# Reading a nanobody interface, edit by edit

Our target is anthranilate phosphoribosyltransferase from Betaproteobacteria.

Here is the target sequence: MNDKTVKDAFMEVVVNQLETGDPPETKATLERLMAAGHSNSEAMQLIAAVARNEMQAMLSMGRAFDNARYAKLLAKLPQLD

And here is the starting nanobody, numbered sequentially along its chain: QVQLQESGGGLVQAGGSLRLSCAASGTNFSINIMGWYRQAPGKEREFVAAILPLGDTFYADSVKGRFTISRDNAKNTVYLQMNSLKPEDTAVYYCAVILGPRLSDVRPAYWGQGTQVTVSS

In silico complex, binder last:
């Protein structure tokens, strides 16, 4: 899959996180990135990339979602590991 | 009741190809994440590939570039095309429904009975 496909599929994941407030760090991160000059679309795409990368890691390693780990990854944005 | 039935396993020489199929019932297939896992003798069951409802795919590093997961929502079927097979691919292959797509829900939850794949040198 290319980057456009990742963007499309995981945008709904990010929207759900924002709507539910779970995890709460997603909204805080969106606001921080926009305050730093990113458009809403750019910030959403960065968060979606973290979500996709985390799903890859969870599936590959057979581990459950770790909110603290996800929050740390979000805090590094716009830097993607 | 969720039911998953794998087929297409067998004996193949190294370098060969096989296509696995998994027919699903008792669940809304079109909204499910579907996956393939495998278990070699004496080893833990390990992730092979997953496909999201909208077509995003994920692969274990060991199979990337050789295996392709796909889905046909009209037939409630997920496939695993396995090319360039190696003896280390020998395992029982399991189809799974993976809960999600909310990250906090992601885990394999429903399993098929498995199909044996044996790759001889």
């Amino acid at each position: 899959m290319n980057d456009k496909t990742v963007k499309d599929a995981f945008m709904e994941v990010v929207v759900n996180q924002l709507e539910t407030g779970d995890p709460p760090e997603t909204k805080a991160t969106l606001e921080r990135l926009m305050a730093a000059g990113h458009s809403n679309s750019e910030a959403m795409q960065l968060i979606a990339a973290v979500a996709r990368n985390e799903m890859q890691a969870m599936l590959s390693m057979g581990r459950a979602f770790d909110n603290a780990r996800y929050a740390k990854l979000l805090a590094k944005l716009p830097q993607l590991d | 009741q969720v039911q998953l039935q794998e087929s297409g396993g067998g004996l193949v020489q190294a370098g060969g190809s096989l296509r696995l199929s998994c027919a699903a019932s008792g669940t809304n297939f079109s909204i499910n994440i579907m996956g393939w896992y495998r278990q070699a003798p004496g080893k833990e069951r390990e992730f092979v590939a997953a496909i999201l409802p909208l077509g995003d795919t994920f692969y274990a590093d060991s199979v990337k570039g050789r295996f392709t997961i796909s889905r046909d929502n009209a037939k409630n079927t997920v496939y695993l095309q396995m090319n360039s097979l190696k003896p280390e691919d020998t395992a029982v292959y399991y189809c799974a429904v993976i809960l999600g797509p909310r990250l906090s829900d992601v885990r394999p939850a429903y399993w098929g009975q498995g199909t044996q794949v044996t790759v001889s040198s």

Every structure and outcome you will meet is a computed prediction, untested by experiment.

## 1. G100->F

We begin in CDR3. Under G100->F, the predicted affinity of this binder moves sharply downward. The glycine has no lasting contact with the target, whereas the new ring reaches target F10, V13 and M55. Binder L103 also gains target M58, but binder I98 lets go of target L59. One reading is that the loop must rearrange to fit the ring, at a cost the added contacts cannot repay. The starting sequence remains our working design.

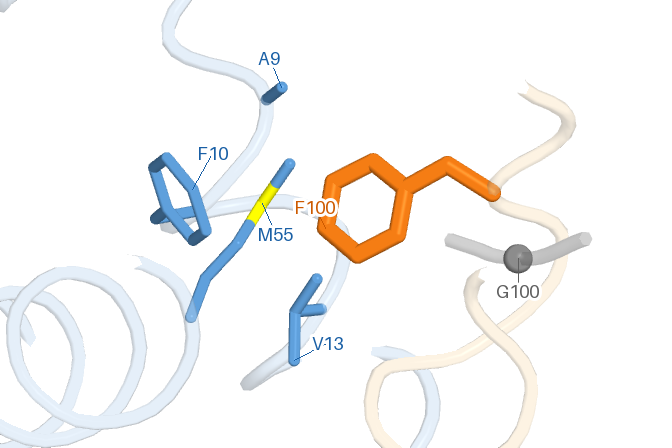
G100->F beside target A9, F10, V13 and M55, with the old side chain in gray, the new one in orange and target residues in blue. These views use one predicted model apiece and draw its polar contacts as dashes; only those that persist from model to model count as bonds in the text.

## 2. L54->F

Over in CDR2, L54->F is likely very detrimental to binding, relative to the working design. The leucine rests against target A9, while the phenylalanine finds no stable partner. Both are hydrophobic, so the trouble may be size and shape: a broad, rigid ring need not fit where a leucine does.

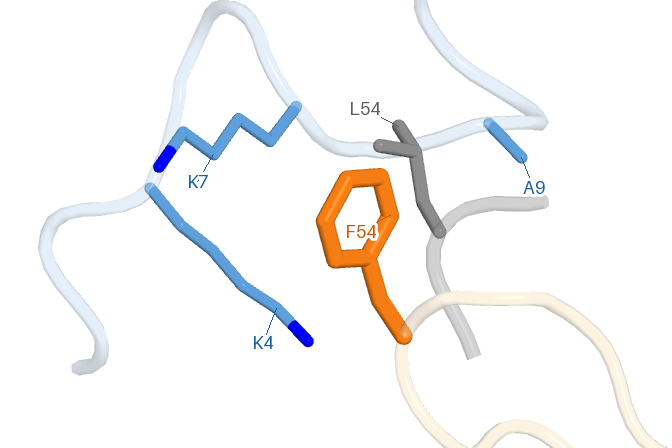
L54->F near target K4, K7 and A9.

## 3. F58->L/P101->G/L103->V

Versus the working design, the F58->L/P101->G/L103->V mutant is probably a far weaker binder. Beforehand, F58 in CDR2 lies against target F10, R52, M55, Q56 and L59. In CDR3, P101 grazes target V13 and M55, and L103 nestles among target A51, M55, F65 and Y70. The mutant cannot be placed reliably on the target. Shrinking two well-packed side chains while loosening a loop could explain that, but we cannot single out an edit.

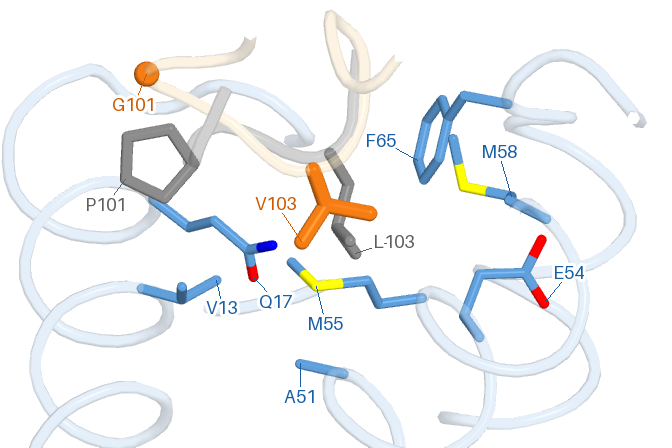
L103->V and P101->G among target V13, A51, M55, M58 and F65.

## 4. S104->T

Under S104->T, computed affinity for the target goes down steeply. Serine and threonine both touch target F65 from this CDR3 position. Elsewhere, binder V106 gains target M55, and binder I98 loses target L59. Threonine's branch might restrict the backbone, but the contacts do not explain so large a drop.

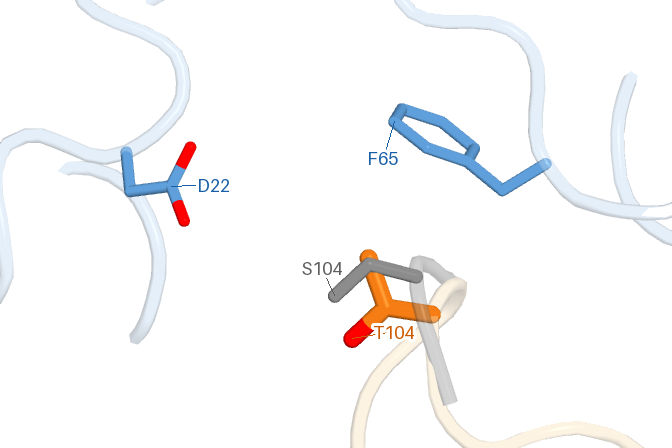
S104->T with target D22 and F65.

## 5. L54->S/F58->Y/S104->I

For binding to the target, L54->S/F58->Y/S104->I is predicted to be very harmful. Originally, binder L54 meets target A9, binder F58 covers the patch around target F10 and M55, and binder S104 meets target F65. No dependable arrangement emerges for the mutant. A buried tyrosine hydroxyl or a bulky isoleucine could be costly, though their effects are tangled together here.

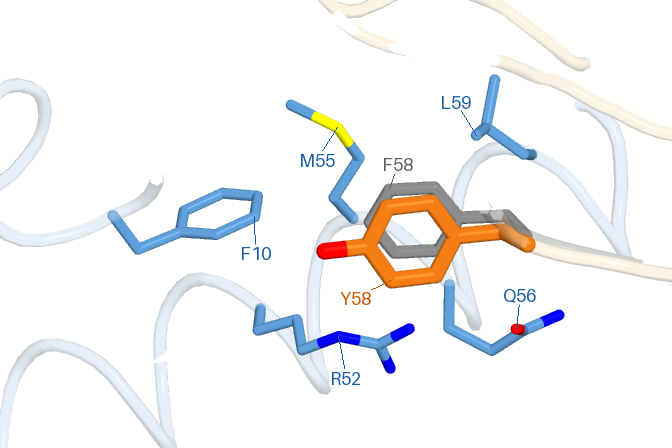
F58->Y, with the mutant laid onto the earlier design's pose, beside target F10, R52, M55, Q56 and L59.

## 6. L54->S

Now take one of those edits alone. Under L54->S, the modelled affinity of this binder moves upward. Where leucine presses on target A9, serine only brushes target T5 and A9. So we have less contact and a better prediction. Together with the phenylalanine result, this suggests an edge position that prefers a small side chain comfortable in water. We carry S54 forward in the working design.

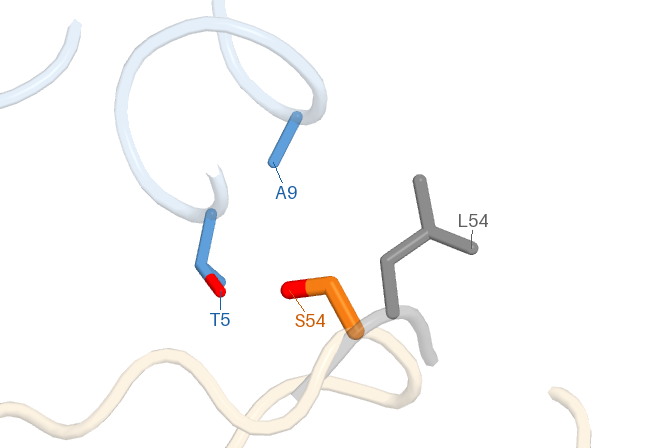
L54->S next to target T5 and A9.

## 7. I98->Y/S104->D/V106->F

Relative to our new working design, I98->Y/S104->D/V106->F is likely to damage binding severely. Before these CDR3 edits, I98 sits on target L59, S104 skims target F65, and V106 sits on target M58. Afterward, the binder's placement is uncertain. Two added rings may crowd the target helix, and aspartate brings a charge toward a nonpolar ring, but neither idea is tested separately here.

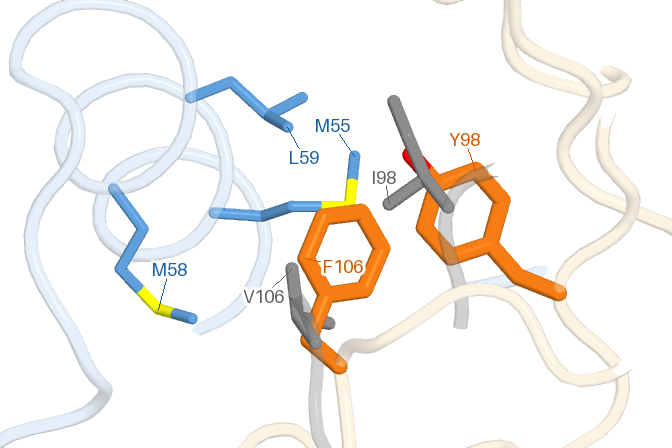
V106->F and I98->Y with target M55, M58 and L59.

## 8. F58->Q

Against the working design, the F58->Q mutant is probably much the weaker binder. The phenylalanine spans target F10, R52, M55, Q56 and L59, and with glutamine there is no trustworthy bound structure. This time the edit stands alone. We can infer that the patch needs a hydrophobic partner, since burying an amide is expensive unless hydrogen bonds replace those it makes with water.

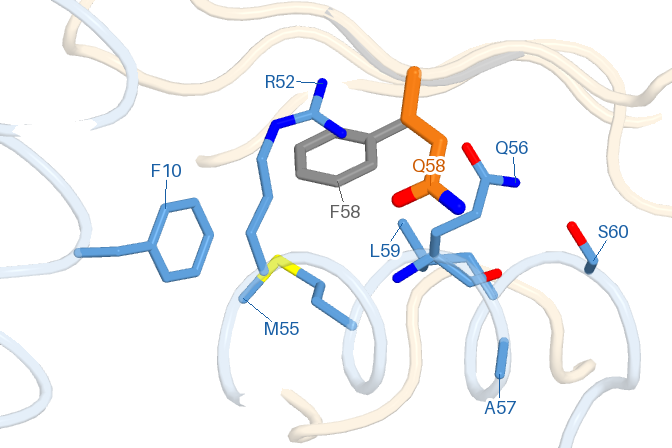
F58->Q, superimposed on the earlier design's pose, with target F10, R52, M55, Q56 and L59.

## 9. D56->W/I98->Q/V106->L

Under D56->W/I98->Q/V106->L, expected affinity goes a long way down. In CDR2, D56 gives up a salt bridge to target R52, and the tryptophan spreads over target V6, A9, F10 and R52. In CDR3, Q98 loses the isoleucine's hold on target L59, while L106 keeps target M58 and adds M55.

Some neighbors gain packing, but binder T57 loses its backbone hydrogen bond to target R52, and framework F47 loses target S60. Extra hydrophobic surface apparently fails to make up for these losses.

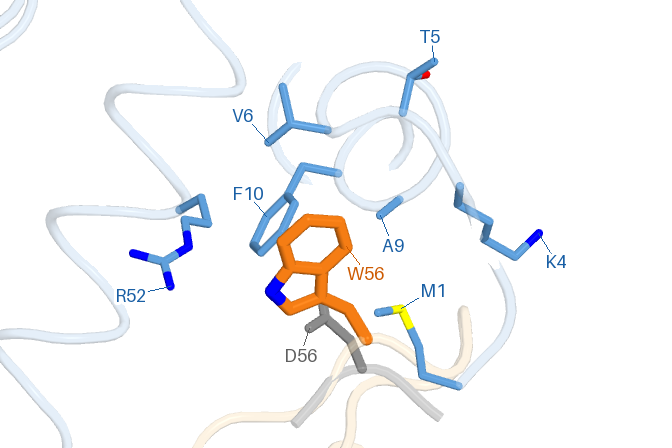
D56->W amid target V6, A9, F10 and R52.

## 10. F58->Y/Y59->Q/L103->I

For target binding, F58->Y/Y59->Q/L103->I is computed to be highly damaging. In the working design, F58 and L103 both pack around target M55, and binder Y59 makes a backbone hydrogen bond to target Q56. The mutant's position is too uncertain for us to read new contacts. An added hydroxyl or a shifted branch could upset a close fit, though we cannot apportion the blame.

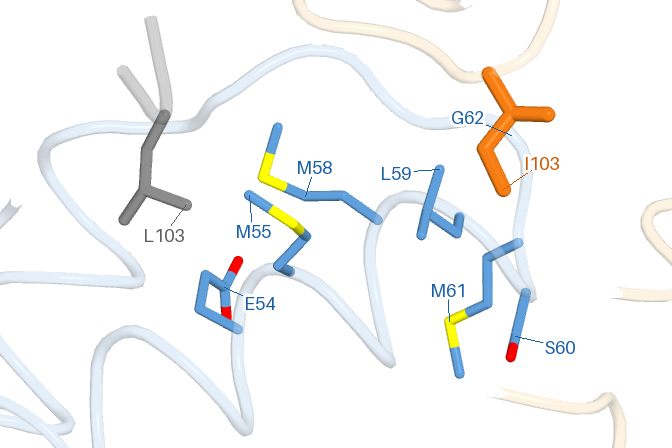
L103->I, overlaid on the earlier design's pose, near target E54, M55, M58 and L59.

## 11. P101->N

Under P101->N, this binder's predicted affinity moves downward. Proline lightly touches target V13 and M55, while asparagine just reaches target N16. The effects spread along CDR3: S104 settles on target F65, V106 shifts from target M58 to M55, and I98 leaves target L59. Proline restrains the backbone, so its value here may lie in shaping the loop.

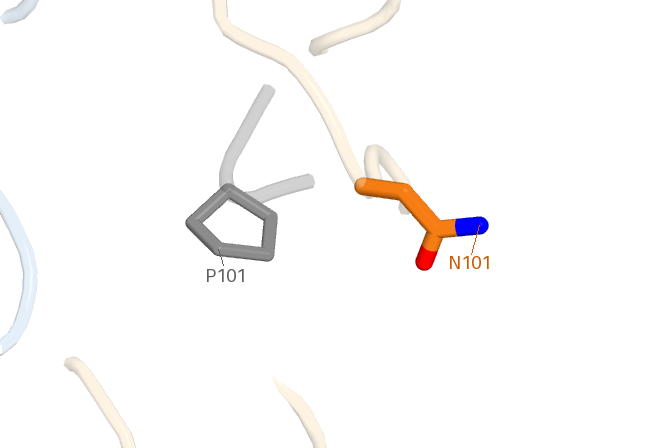
P101->N, with the old binder laid onto the new pose and no target residue near enough to draw.

## 12. P101->Y

At the same position, P101->Y is likely to be strongly detrimental to binding, compared with the working design. Despite its size, tyrosine keeps no regular contact in place of proline's light touch on target V13 and M55. Binder S104 gains target F65, but binder I98 and V106 come off target L59 and M58, respectively. That again fits a structural role for proline.

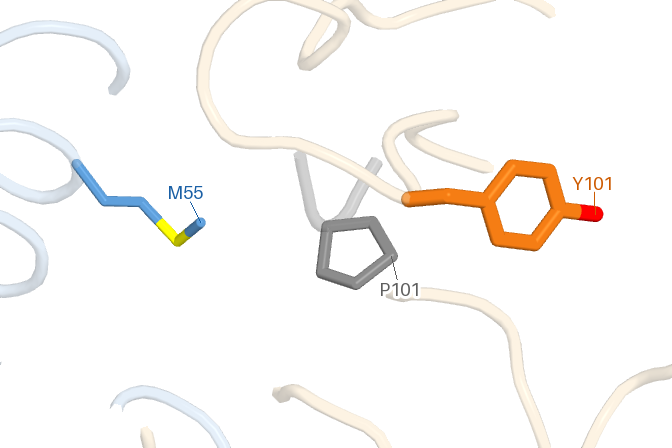
P101->Y with target M55.

## 13. L52->V

Versus the working design, the L52->V mutant is probably the weaker binder. This CDR2 leucine leans on target F10, whereas valine makes only glancing contact with target M55. Valine is still hydrophobic but is a carbon shorter, so reach appears to matter here.

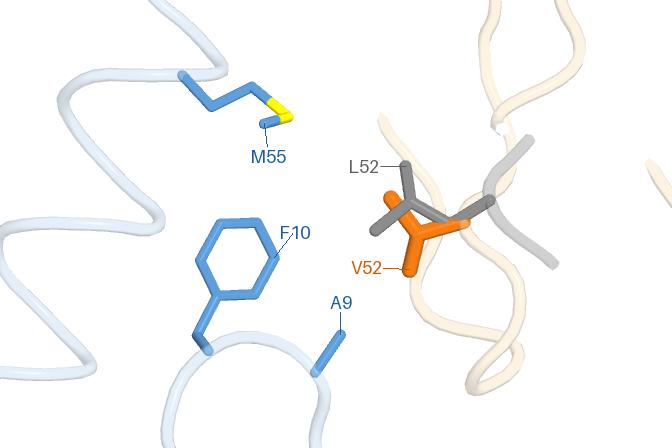
L52->V beside target A9, F10 and M55.

## 14. V106->F

Under V106->F, modelled affinity for the target goes down. Valine contacts target M58, and the ring extends that to target M55 and L59. Binder A50 and L52 gain packing too. But notice what goes: binder I98 loses target L59, and framework F47 loses target S60. The ring may win its place by displacing useful neighbors.

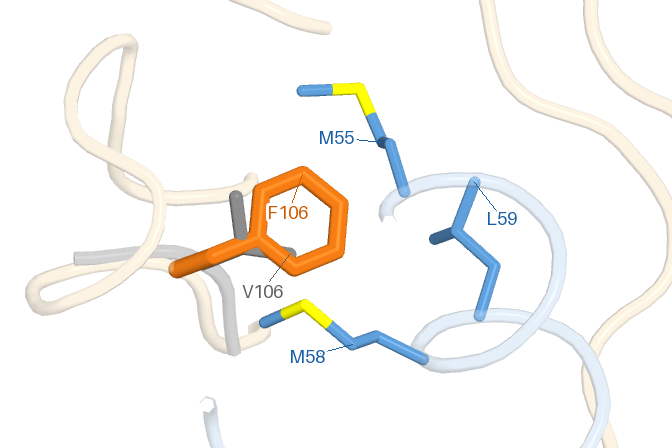
V106->F against target M55, M58 and L59.

## 15. S54->G/D56->E/F58->L

For binding to the target, S54->G/D56->E/F58->L is predicted to be roughly inconsequential. Binder G54 skims target T5 and V6, where serine skims T5 and A9. Binder E56 preserves the salt bridge to target R52 and adds packing on target V6 and F10. Binder L58 keeps the phenylalanine's partners except target L59, which binder V106 picks up. Leucine therefore seems tolerable in this company, but the working design stays as it is.

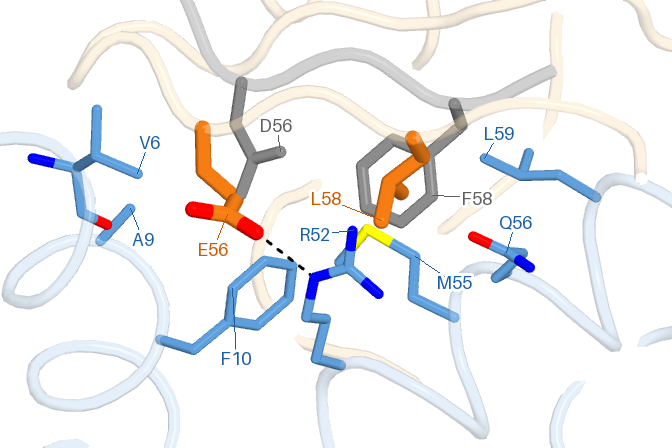
F58->L and D56->E with target V6, F10, R52, M55, Q56 and L59.

## 16. L52->P

Under L52->P, the computed affinity of this binder moves far downward. Leucine's contact with target F10 disappears, and proline holds on to nothing in its place. New packing by binder S54, D56 and S104 does not rescue it. As with valine, lost reach is a plausible cause, and proline may also distort the CDR2 backbone.

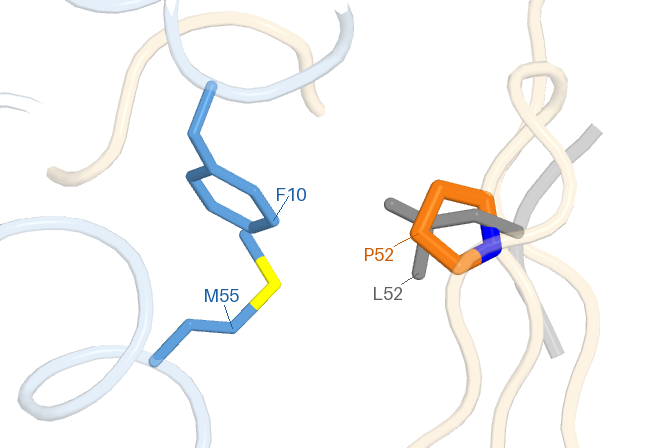
L52->P near target F10 and M55.

## 17. G55->L/F58->Y/Y59->I

Relative to the working design, G55->L/F58->Y/Y59->I is likely very detrimental to binding. Binder G55 has no regular target partner, while binder F58 covers the patch around target F10 and binder Y59 hydrogen-bonds to target Q56. The mutant yields no convincing complex. Losing glycine may strain the CDR2 turn. Tyrosine at 58 is again a suspect, although we have seen it only alongside other edits.

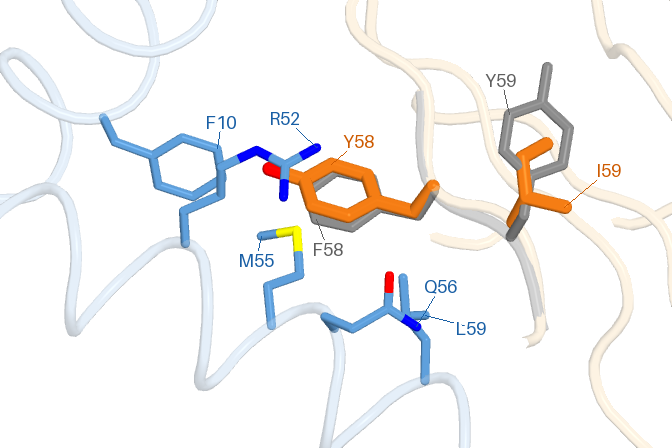
F58->Y and Y59->I, placed on the earlier design's pose, with target F10, R52, M55, Q56 and L59.

## 18. P53->S/S54->G/F58->L

Versus the working design, the P53->S/S54->G/F58->L mutant is probably the stronger binder. Binder position 53 has no persistent target contact before or after, and G54 drops serine's faint ones. Binder L58 holds target F10, R52, M55 and Q56, but not L59. Meanwhile, binder L52 gains target A9 and M55, and binder D56 trades its salt bridge with target R52 for packing on target F10.

Mutant 15 shares G54 and L58 without a predicted gain, but it differs at both 53 and 56, so no edit earns the credit alone. Perhaps a more flexible CDR2 seats L52 better. All three edits enter the working design.

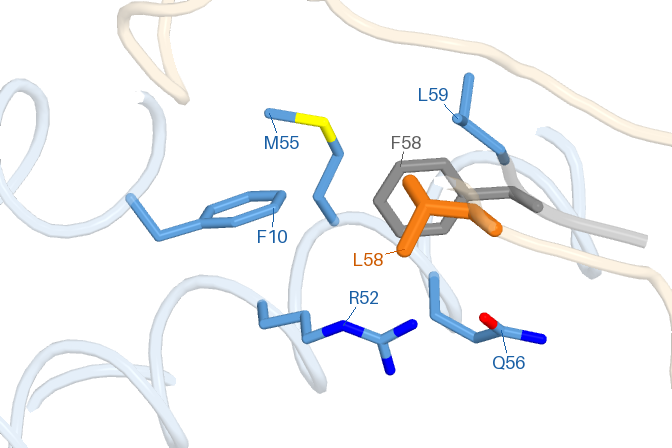
F58->L facing target F10, R52, M55, Q56 and L59.

## 19. M34->L/L58->F/P101->V

Under M34->L/L58->F/P101->V, predicted affinity goes down heavily. Position 34 in CDR1 has no steady target partner either way. Binder F58 regains target L59, while V101 loses the packing that proline now makes on target V13. Binder R102 gains a salt bridge to target D22, yet binder L52 loses target A9 and M55, and binder I98 loses target L59. Both CDR2 and CDR3 seem disturbed, and we keep none of these edits.

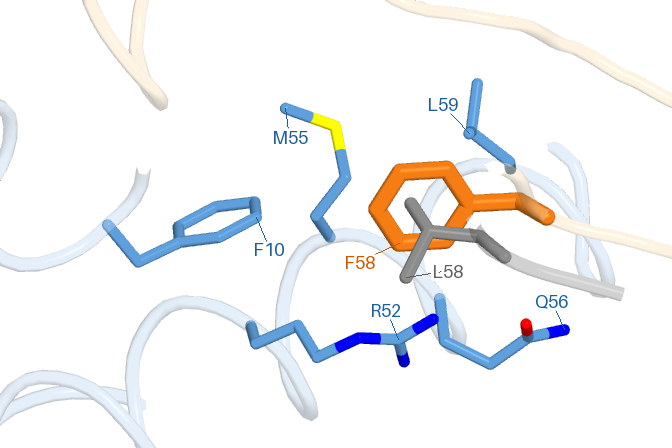
L58->F alongside target F10, R52, M55, Q56 and L59.

## What this target wants

Our best design overall is mutant 18, which carries P53->S/L54->G/F58->L relative to the start and is predicted to bind better, with a confidently modelled interface.

Here is its sequence: QVQLQESGGGLVQAGGSLRLSCAASGTNFSINIMGWYRQAPGKEREFVAAILSGGDTLYADSVKGRFTISRDNAKNTVYLQMNSLKPEDTAVYYCAVILGPRLSDVRPAYWGQGTQVTVSS

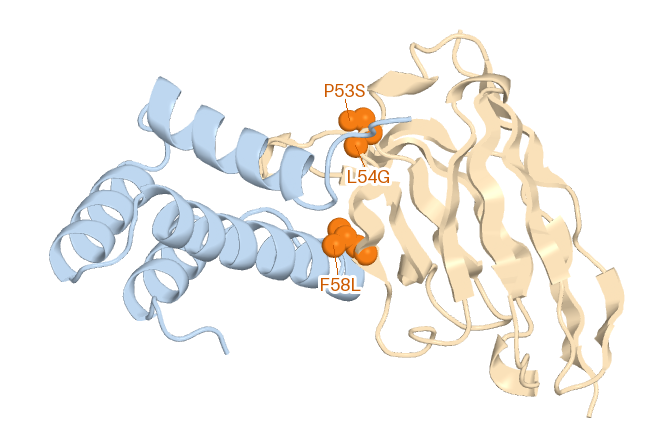
The whole final complex, with the target in pale blue, the binder in pale orange and side chains that differ from the start as orange spheres.

So what should you take away? The predictions favor well-fitted hydrophobic side chains against a mostly helical surface around target F10, M55 and L59. In CDR2, that means leucine's reach at 52 and leucine or phenylalanine at 58, with leucine in the best combination. Position 54 does best when small.

In CDR3, they favor keeping I98 on target L59, P101 by target V13, L103 among target A51, M55, F65 and Y70, and a modest V106 against target M55, M58 and L59. Framework F47 adds packing on target L59 and S60. Hydrogen bonds complete the interface: backbone bonds link binder T57 and Y59 to target R52 and Q56, respectively, and binder R102 bonds to target N16.

The predictions argue against glutamine at binder position 58, shortening L52, replacing P101, threonine at 104, and aromatic rings at 54, 100 or 106. And when an edit adds contacts, check what its neighbors lose: every mutant seen to separate binder position 98 from target L59 is predicted to bind more weakly.